Interviewer: How does a nanobody grip a surface that mixes an exposed strand edge with helices bearing both greasy and polar side chains? The target is a cytotoxic translational repressor from a toxin-antitoxin stability system of Verrucomicrobiota.

Target sequence: MFQLTFSDQSMKALNGLDQLDQLAMMDAFAHLTAESLKNLDGSRLGTVSQKGQRMYRLRAKDYRIYFEVTGSILFARYILAPHSLKDFLVRSHLPLNEDFLEEEEPSFWNYLESLRKE

Starting nanobody: QVQLQESGGGLVQPGGSLRLSCAASGSISSIATVGWYRQAPGKQRELVAAIGSDGGTYYADSVKGRFTISRDNAKNTVYLQMNSLKPEDTAVYYCTALDKVRGAFYWGQGTQVTVSS

Structure prediction before any mutation:
């Protein structure tokens, strides 16, 4: 089993959710294995990257969780609400198909990093 | 630095009852959502019941009306009362806790529940 920890941004996002959404996020992490990280299920689990840095992206209901792995520790760096992702895509004149974000997209990576300050 | 310790598992006949306990080191039970997962052999882990810091509860459909989750914040302990047990309830039961202040999610080591005649 992986140990799960949270950044300030992701903990704040999590605390703003009702109990059922919190449980859905915990449940999405509870089903991750070392095998699932090796054999990414593109429908639930993907990656985002920028210049040799990358994070995994996990779908939990309509939320997206961006996390890093060190040994058996998962660090949830960002939790993105569905409206925030849509707003970014519309504002940036990007396709609403989020799958293209698994390609290197510097504007999205910078957007994620900007969430750290909030 | 929080540890969760389950107890109360064992062998019981169909229709019987068990009470599982999950004791936490530290004050996690007053600020965390605490849950019970179970895993039967060859199956994926499933959420059985959860109780939030506000006392709100969740139950899987398969256990509604038979299982009751409760918490005793003074003892830093969460309980799962399991009544009318069925062979399908046979599994390892894991206590879990979300510490929403420290930003961590903890697992216990599990306790075996076996329901057979």
């Amino acid at each position: 089993m992986f140990q799960l920890t949270f950044s300030d941004q992701s903990m704040k996002a999590l605390n703003g959710l009702d109990q059922l959404d919190q449980l859905a996020m915990m449940d999405a992490f509870a089903h991750l294995t070392a095998e699932s990280l090796k054999n990414l299920d593109g429908s639930r689990l993907g990656t985002v990257s920028q210049k040799g840095q990358r994070m995994y992206r996990l779908r939990a209901k309509d939320y997206r969780i961006y996390f890093e792995v060190t040994g058996s520790i998962l660090f949830a760096r960002y939790i993105l609400a569905p409206h925030s992702l849509k707003d970014f895509l519309v504002r940036s004149h990007l396709p609403l198909n989020e799958d293209f974000l698994e390609e290197e997209e510097p504007s999205f990576w910078n957007y994620l990093e900007s969430l750290r300050k909030e | 630095q929080v540890q969760l310790q389950e107890s109360g598992g064992g062998l019981v006949q169909p229709g019987g009852s068990l009470r599982l306990s999950c004791a936490a080191s530290g004050s996690i039970s007053s600020i965390a959502t605490v849950g019970w997962y179970r895993q039967a052999p060859g199956k994926q882990r499933e959420l059985v019941a959860a109780i939030g810091s506000d006392g709100g509860t969740y139950y899987a459909d398969s256990v509604k009306g038979r299982f009751t989750i409760s918490r005793d914040n003074a003892k830093n302990t969460v309980y799962l009362q399991m009544n009318s047990l069925k062979p399908e309830d046979t599994a390892v039961y894991y206590c879990t806790a979300l510490d929403k202040v420290r930003g961590a999610f903890y697992w216990g080591q599990g306790t075996q529940v076996t329901v057979s005649s």

Designer: It has to satisfy backbone hydrogen bonds and cover nonpolar patches without stranding polar groups. Every structure and binding effect here is computed, not measured. Numbering runs sequentially along each chain, not by an antibody scheme. Each trial makes substitutions in the best nanobody so far, the reference.

Interviewer: What happens with G103->A + A104->W in CDR3?

Designer: G103 pairs backbone to backbone with target F6, while A104 grazes target L4 and F6. Computed binding goes up, and this becomes the reference. A103 keeps the pairing, adds a backbone hydrogen bond to target T5 and packs against F6 and M11. W104 covers target Q3, T5 and I73, though binder L98 loses target M26. Extra burial along the strand probably helps, but neither substitution can take sole credit.

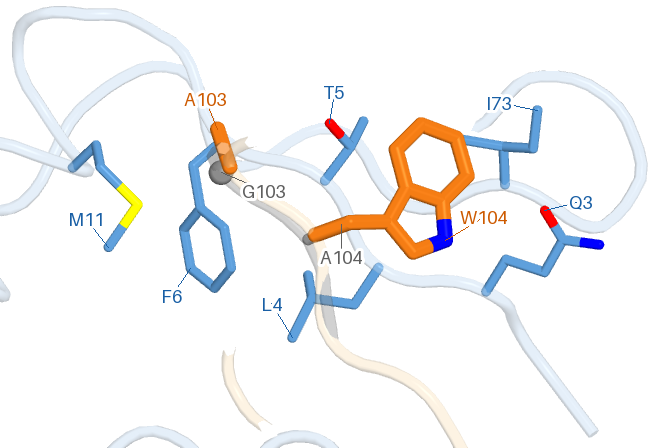
G103->A + A104->W beside target Q3, L4, T5, F6, M11 and I73, with old side chains gray, new ones orange and target residues blue. The close-ups each come from a single predicted structure, whose polar contacts are dashed; the discussion ignores those that don't recur across predictions.

Interviewer: And G52->A in CDR2?

Designer: The glycine only brushes target Q19. Predicted affinity is about the same, so the reference stands. Alanine rests against Q19, but a methyl group presumably buries too little to matter.

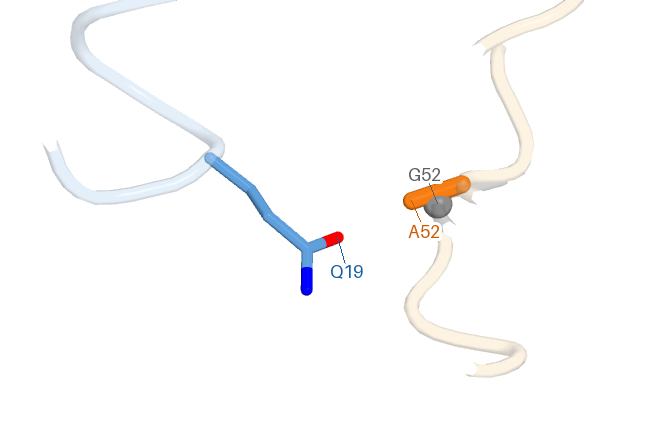
G52->A beside target Q19.

Interviewer: What about I51->Y + L98->I?

Designer: I51 in CDR2 hardly reaches target Q19, while L98 in CDR3 lies against target F6 and L14. This variant is far less likely to bind, by the model, and has no reliable docked arrangement. Tyrosine might disturb the nanobody's own packing, or isoleucine's branching might fit the target poorly.

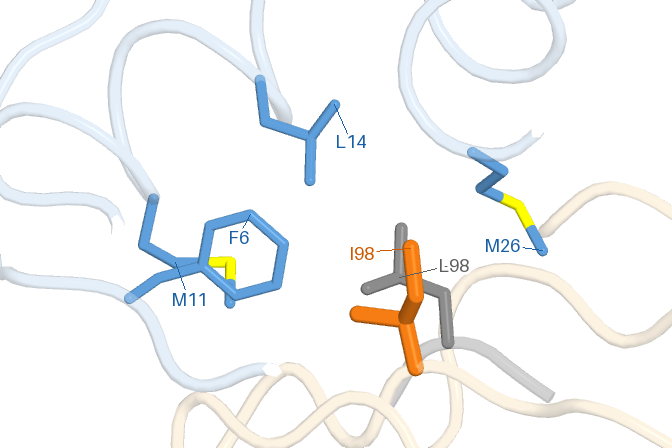
L98->I near target F6, M11, L14 and M26.

Interviewer: How does G56->K fare?

Designer: This CDR2 glycine hydrogen-bonds to target Q19 through its backbone. Computed binding holds level. Lysine keeps that bond, and its side chain seems to find no partner.

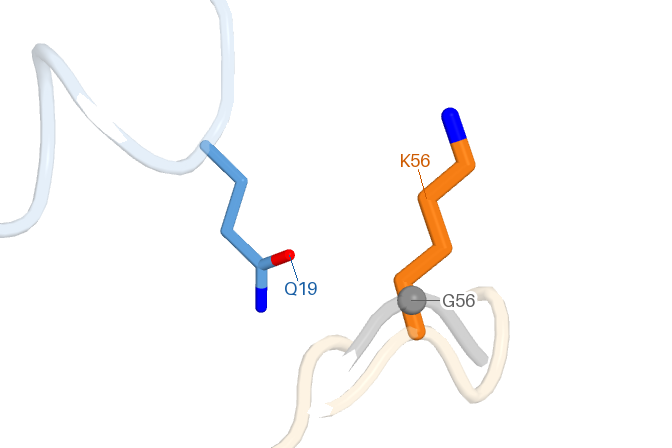
G56->K beside target Q19.

Interviewer: And D54->N, in the same loop?

Designer: D54 is only just in touch with target Q19. The variant performs much like the reference in silico. Asparagine makes no lasting contact, suggesting that the charge contributes little here.

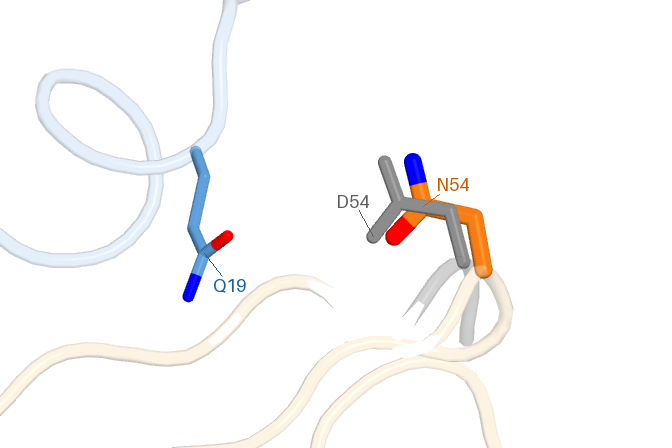
D54->N near target Q19.

Interviewer: What does F105->K do?

Designer: F105 in CDR3 pairs its backbone with target L4 and sets its ring against L4 and M26. Predicted affinity is far lower, and the complex cannot be placed with confidence. Lysine probably forfeits the ring's packing while bringing a charge into a greasy spot.

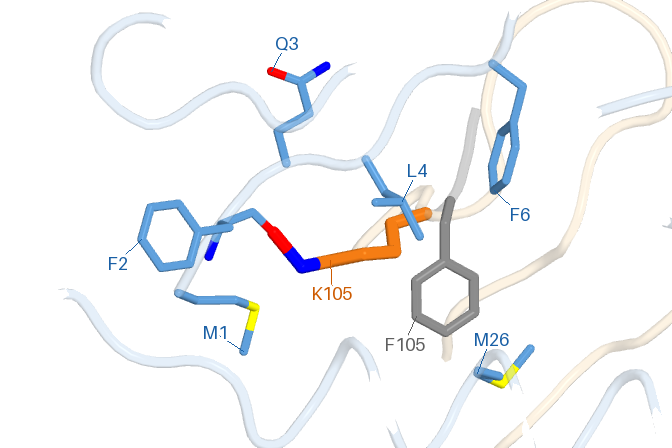
F105->K near target M1, F2, Q3, L4, F6 and M26.

Interviewer: What about D99->E + W104->Y?

Designer: In CDR3, D99 skims target M11 and W104 covers target Q3, T5 and I73. Computed binding goes down sharply, leaving no dependable pose. Both look conservative, and the contacts don't explain the drop or say which is responsible.

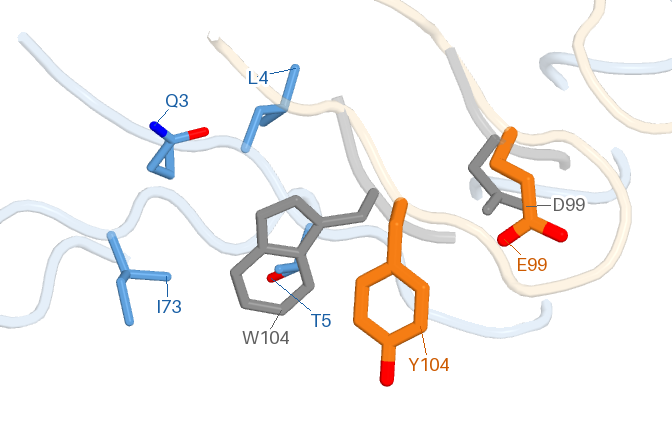
D99->E + W104->Y, with target Q3, L4, T5 and I73.

Interviewer: And G56->S + W104->A?

Designer: These replace the glycine bonded to target Q19 and that same tryptophan. Predicted affinity barely moves, and the reference stays. S56 hydrogen-bonds to Q19, A104 only grazes the strand, and binder A103 loses its bond to target T5. Unless serine compensates, the tryptophan seems dispensable, so its loss alone is unlikely to explain the previous trial.

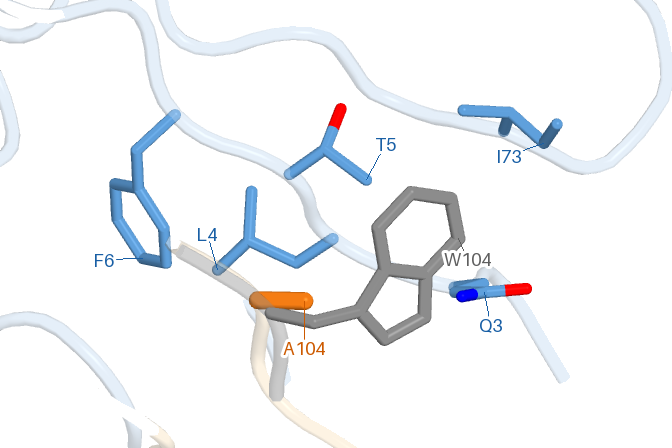
W104->A beside target Q3, L4, T5, F6 and I73.

Interviewer: How about L98->F?

Designer: The leucine sits against target F6 and L14. The variant underperforms in silico, even though phenylalanine keeps those contacts and reaches target M11 and M26. The contacts alone don't account for that, but the rigid ring may crowd a space better suited to leucine.

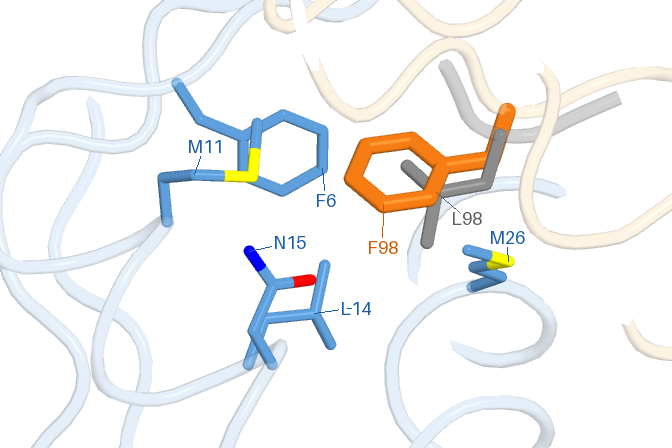
L98->F among target F6, M11, L14, N15 and M26.

Interviewer: What comes of Y58->W + F105->D?

Designer: Y58 in CDR2 leans on target L23, and F105 holds target L4 and M26. The model rates this variant much less likely to bind and settles on no convincing complex. Burying aspartate would be costly, which fits the lysine result at 105, though W58 may contribute too.

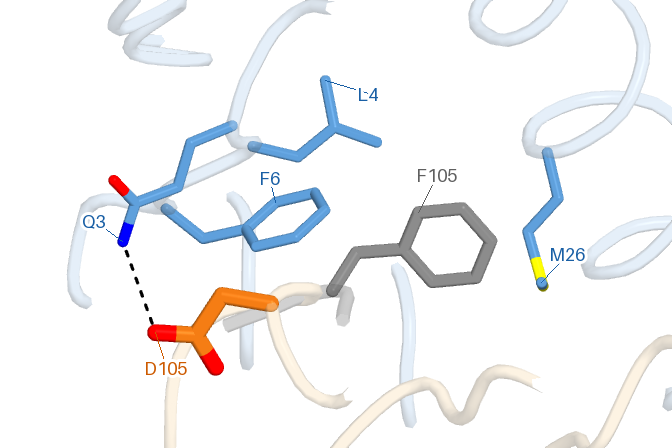
F105->D near target Q3, L4, F6 and M26.

Interviewer: And G56->W?

Designer: Here again, the glycine offers just its backbone bond to target Q19. Predicted affinity is higher, making this the new reference. Tryptophan trades that bond for packing across target Q19, L20 and L23, while binder D54 and K100 gain hydrogen bonds to target Q19 and Q22, respectively. The broad ring probably covers helix surface that lysine and serine leave open.

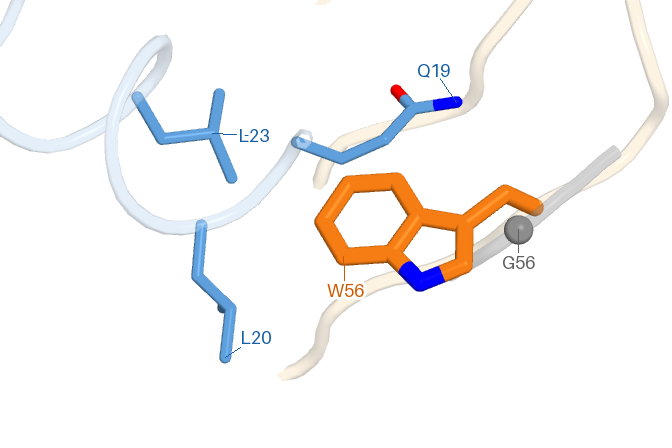
G56->W beside target Q19, L20 and L23.

Interviewer: What about G52->Y?

Designer: In this reference, G52 has no persistent target contact. The variant outperforms it in silico and is carried forward. Y52 lies against target Q19, Q22 and L23, hydrogen-bonding to the Q19 backbone and to Q22. Binder Y37 also gains packing on target D27, and L98 regains target M26. Tyrosine appears to suit this mixed surface by supplying a ring and a hydroxyl, both of which alanine lacks.

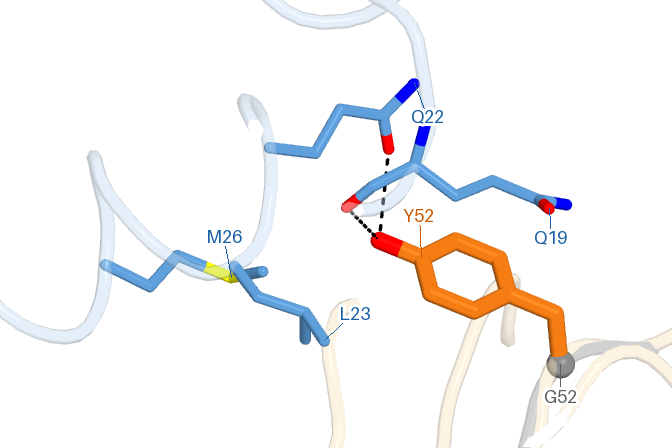
G52->Y beside target Q19, Q22, L23 and M26.

Interviewer: How does W56->L compare?

Designer: The tryptophan spans target Q19, L20 and L23. Computed binding goes down. Leucine scarcely reaches Q19, and binder Y52 loses its hydrogen bonds and its packing on target Q22. Being hydrophobic seems insufficient here, and the large ring may also steady the neighboring tyrosine.

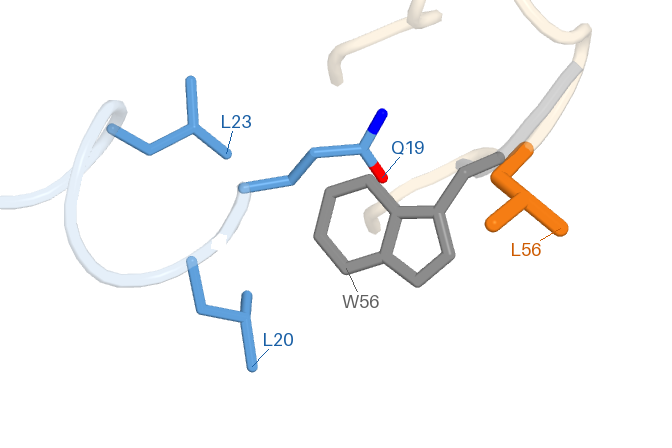
W56->L near target Q19, L20 and L23.

Interviewer: And K100->Y + F105->L?

Designer: K100 in CDR3 now only brushes target M11 and N15, while F105 grips target L4 and M26. Predicted affinity is lower. Y100 remains peripheral, and L105 keeps the backbone pairing and both packing partners, so the contacts show no obvious cause. Leucine may fill the space less completely, but the two effects cannot be separated.

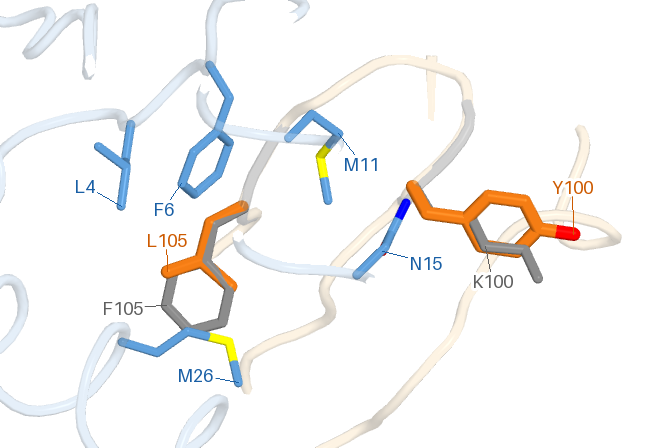
K100->Y + F105->L near target L4, F6, M11, N15 and M26.

Interviewer: What happens with A50->R + D99->I?

Designer: A50 in CDR2 tucks against target L23, and D99 lightly touches target M11. The variant underperforms badly in silico, with no trustworthy pose. Arginine may be too large and charged beside L23. However, both trials that replace D99 fare this poorly, so the aspartate might support CDR3's shape.

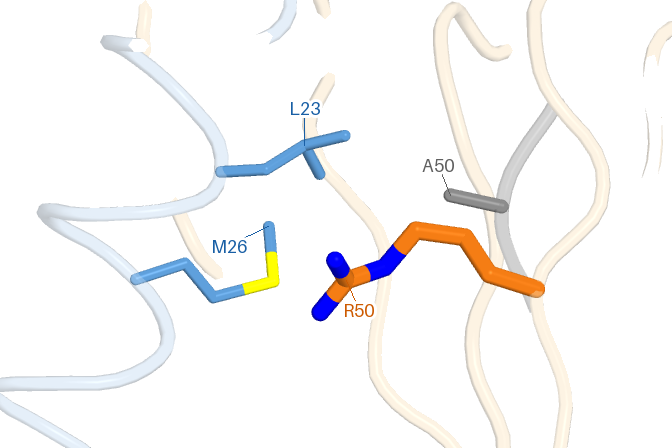
A50->R near target L23 and M26.

Interviewer: What about D54->E?

Designer: D54 now hydrogen-bonds to target Q19. Computed binding is essentially unchanged. Glutamate preserves the bond, while binder Y37 loses its packing on target D27. Either acid seems able to reach the glutamine.

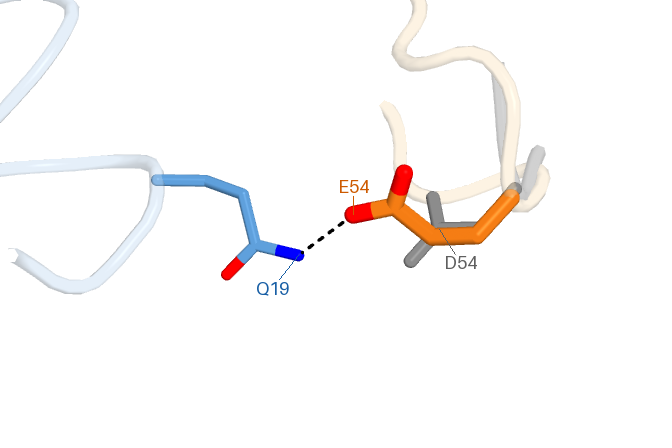
D54->E beside target Q19.

Interviewer: And A103->R?

Designer: A103 bonds through its backbone to target T5 and F6 and packs against F6. By the model, the variant is about as likely to bind, so the reference is retained. Arginine keeps the F6 pairing and packing and reaches target S7 and M11, but loses the T5 bond. These changes may cancel.

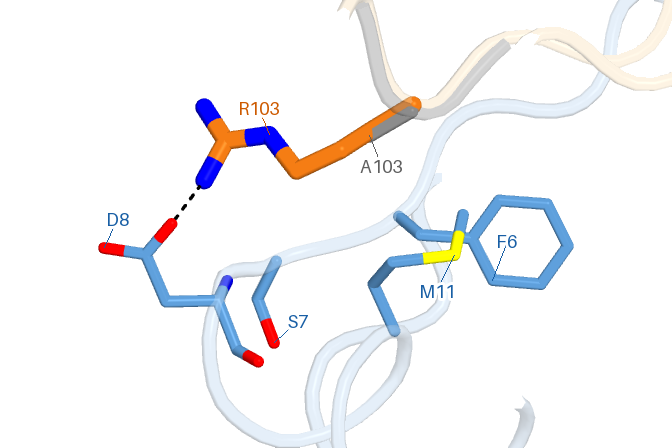
A103->R beside target F6, S7, D8 and M11.

Interviewer: Which design comes out best overall?

Designer: The one carrying G52->Y + G56->W + G103->A + A104->W. Its predicted affinity is far higher than the starting nanobody's, and its interface is modelled with confidence.

Final nanobody: QVQLQESGGGLVQPGGSLRLSCAASGSISSIATVGWYRQAPGKQRELVAAIYSDGWTYYADSVKGRFTISRDNAKNTVYLQMNSLKPEDTAVYYCTALDKVRAWFYWGQGTQVTVSS

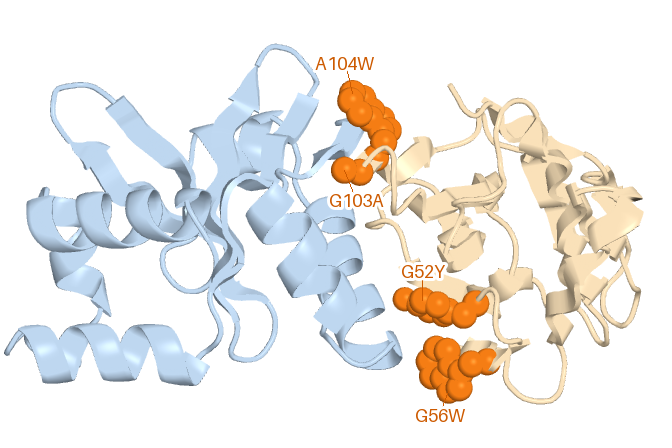
The whole final complex, with the target pale blue, the binder pale orange and side chains that differ from the start as orange spheres.

Interviewer: So what does this target want from a binder?

Designer: The predictions favor CDR3 pairing with the target's strand, through binder 103 to target F6 and binder 105 to target L4. They favor phenylalanine at 105 and leucine at 98 against the nonpolar patch of target L4, F6, L14 and M26. Position 103 accepts alanine or arginine, and tryptophan at 104 may be optional.

On the target's Q19 to L23 helix, they favor large aromatics in CDR2: tyrosine at 52 for packing and hydrogen bonds, and tryptophan at 56 for coverage. Position 54 takes either acid. Binder A50, Y58 and framework L47 also meet target L23, while framework Y37, Q44, R45 and W107 cover target M1, D27, A30 and H31, though no trial varies the framework.

The predictions argue against charge at binder 105, phenylalanine at 98 and shrinking 56 to leucine. Replacing A50, I51 or D99 also looks risky, although those warnings rest only on paired substitutions.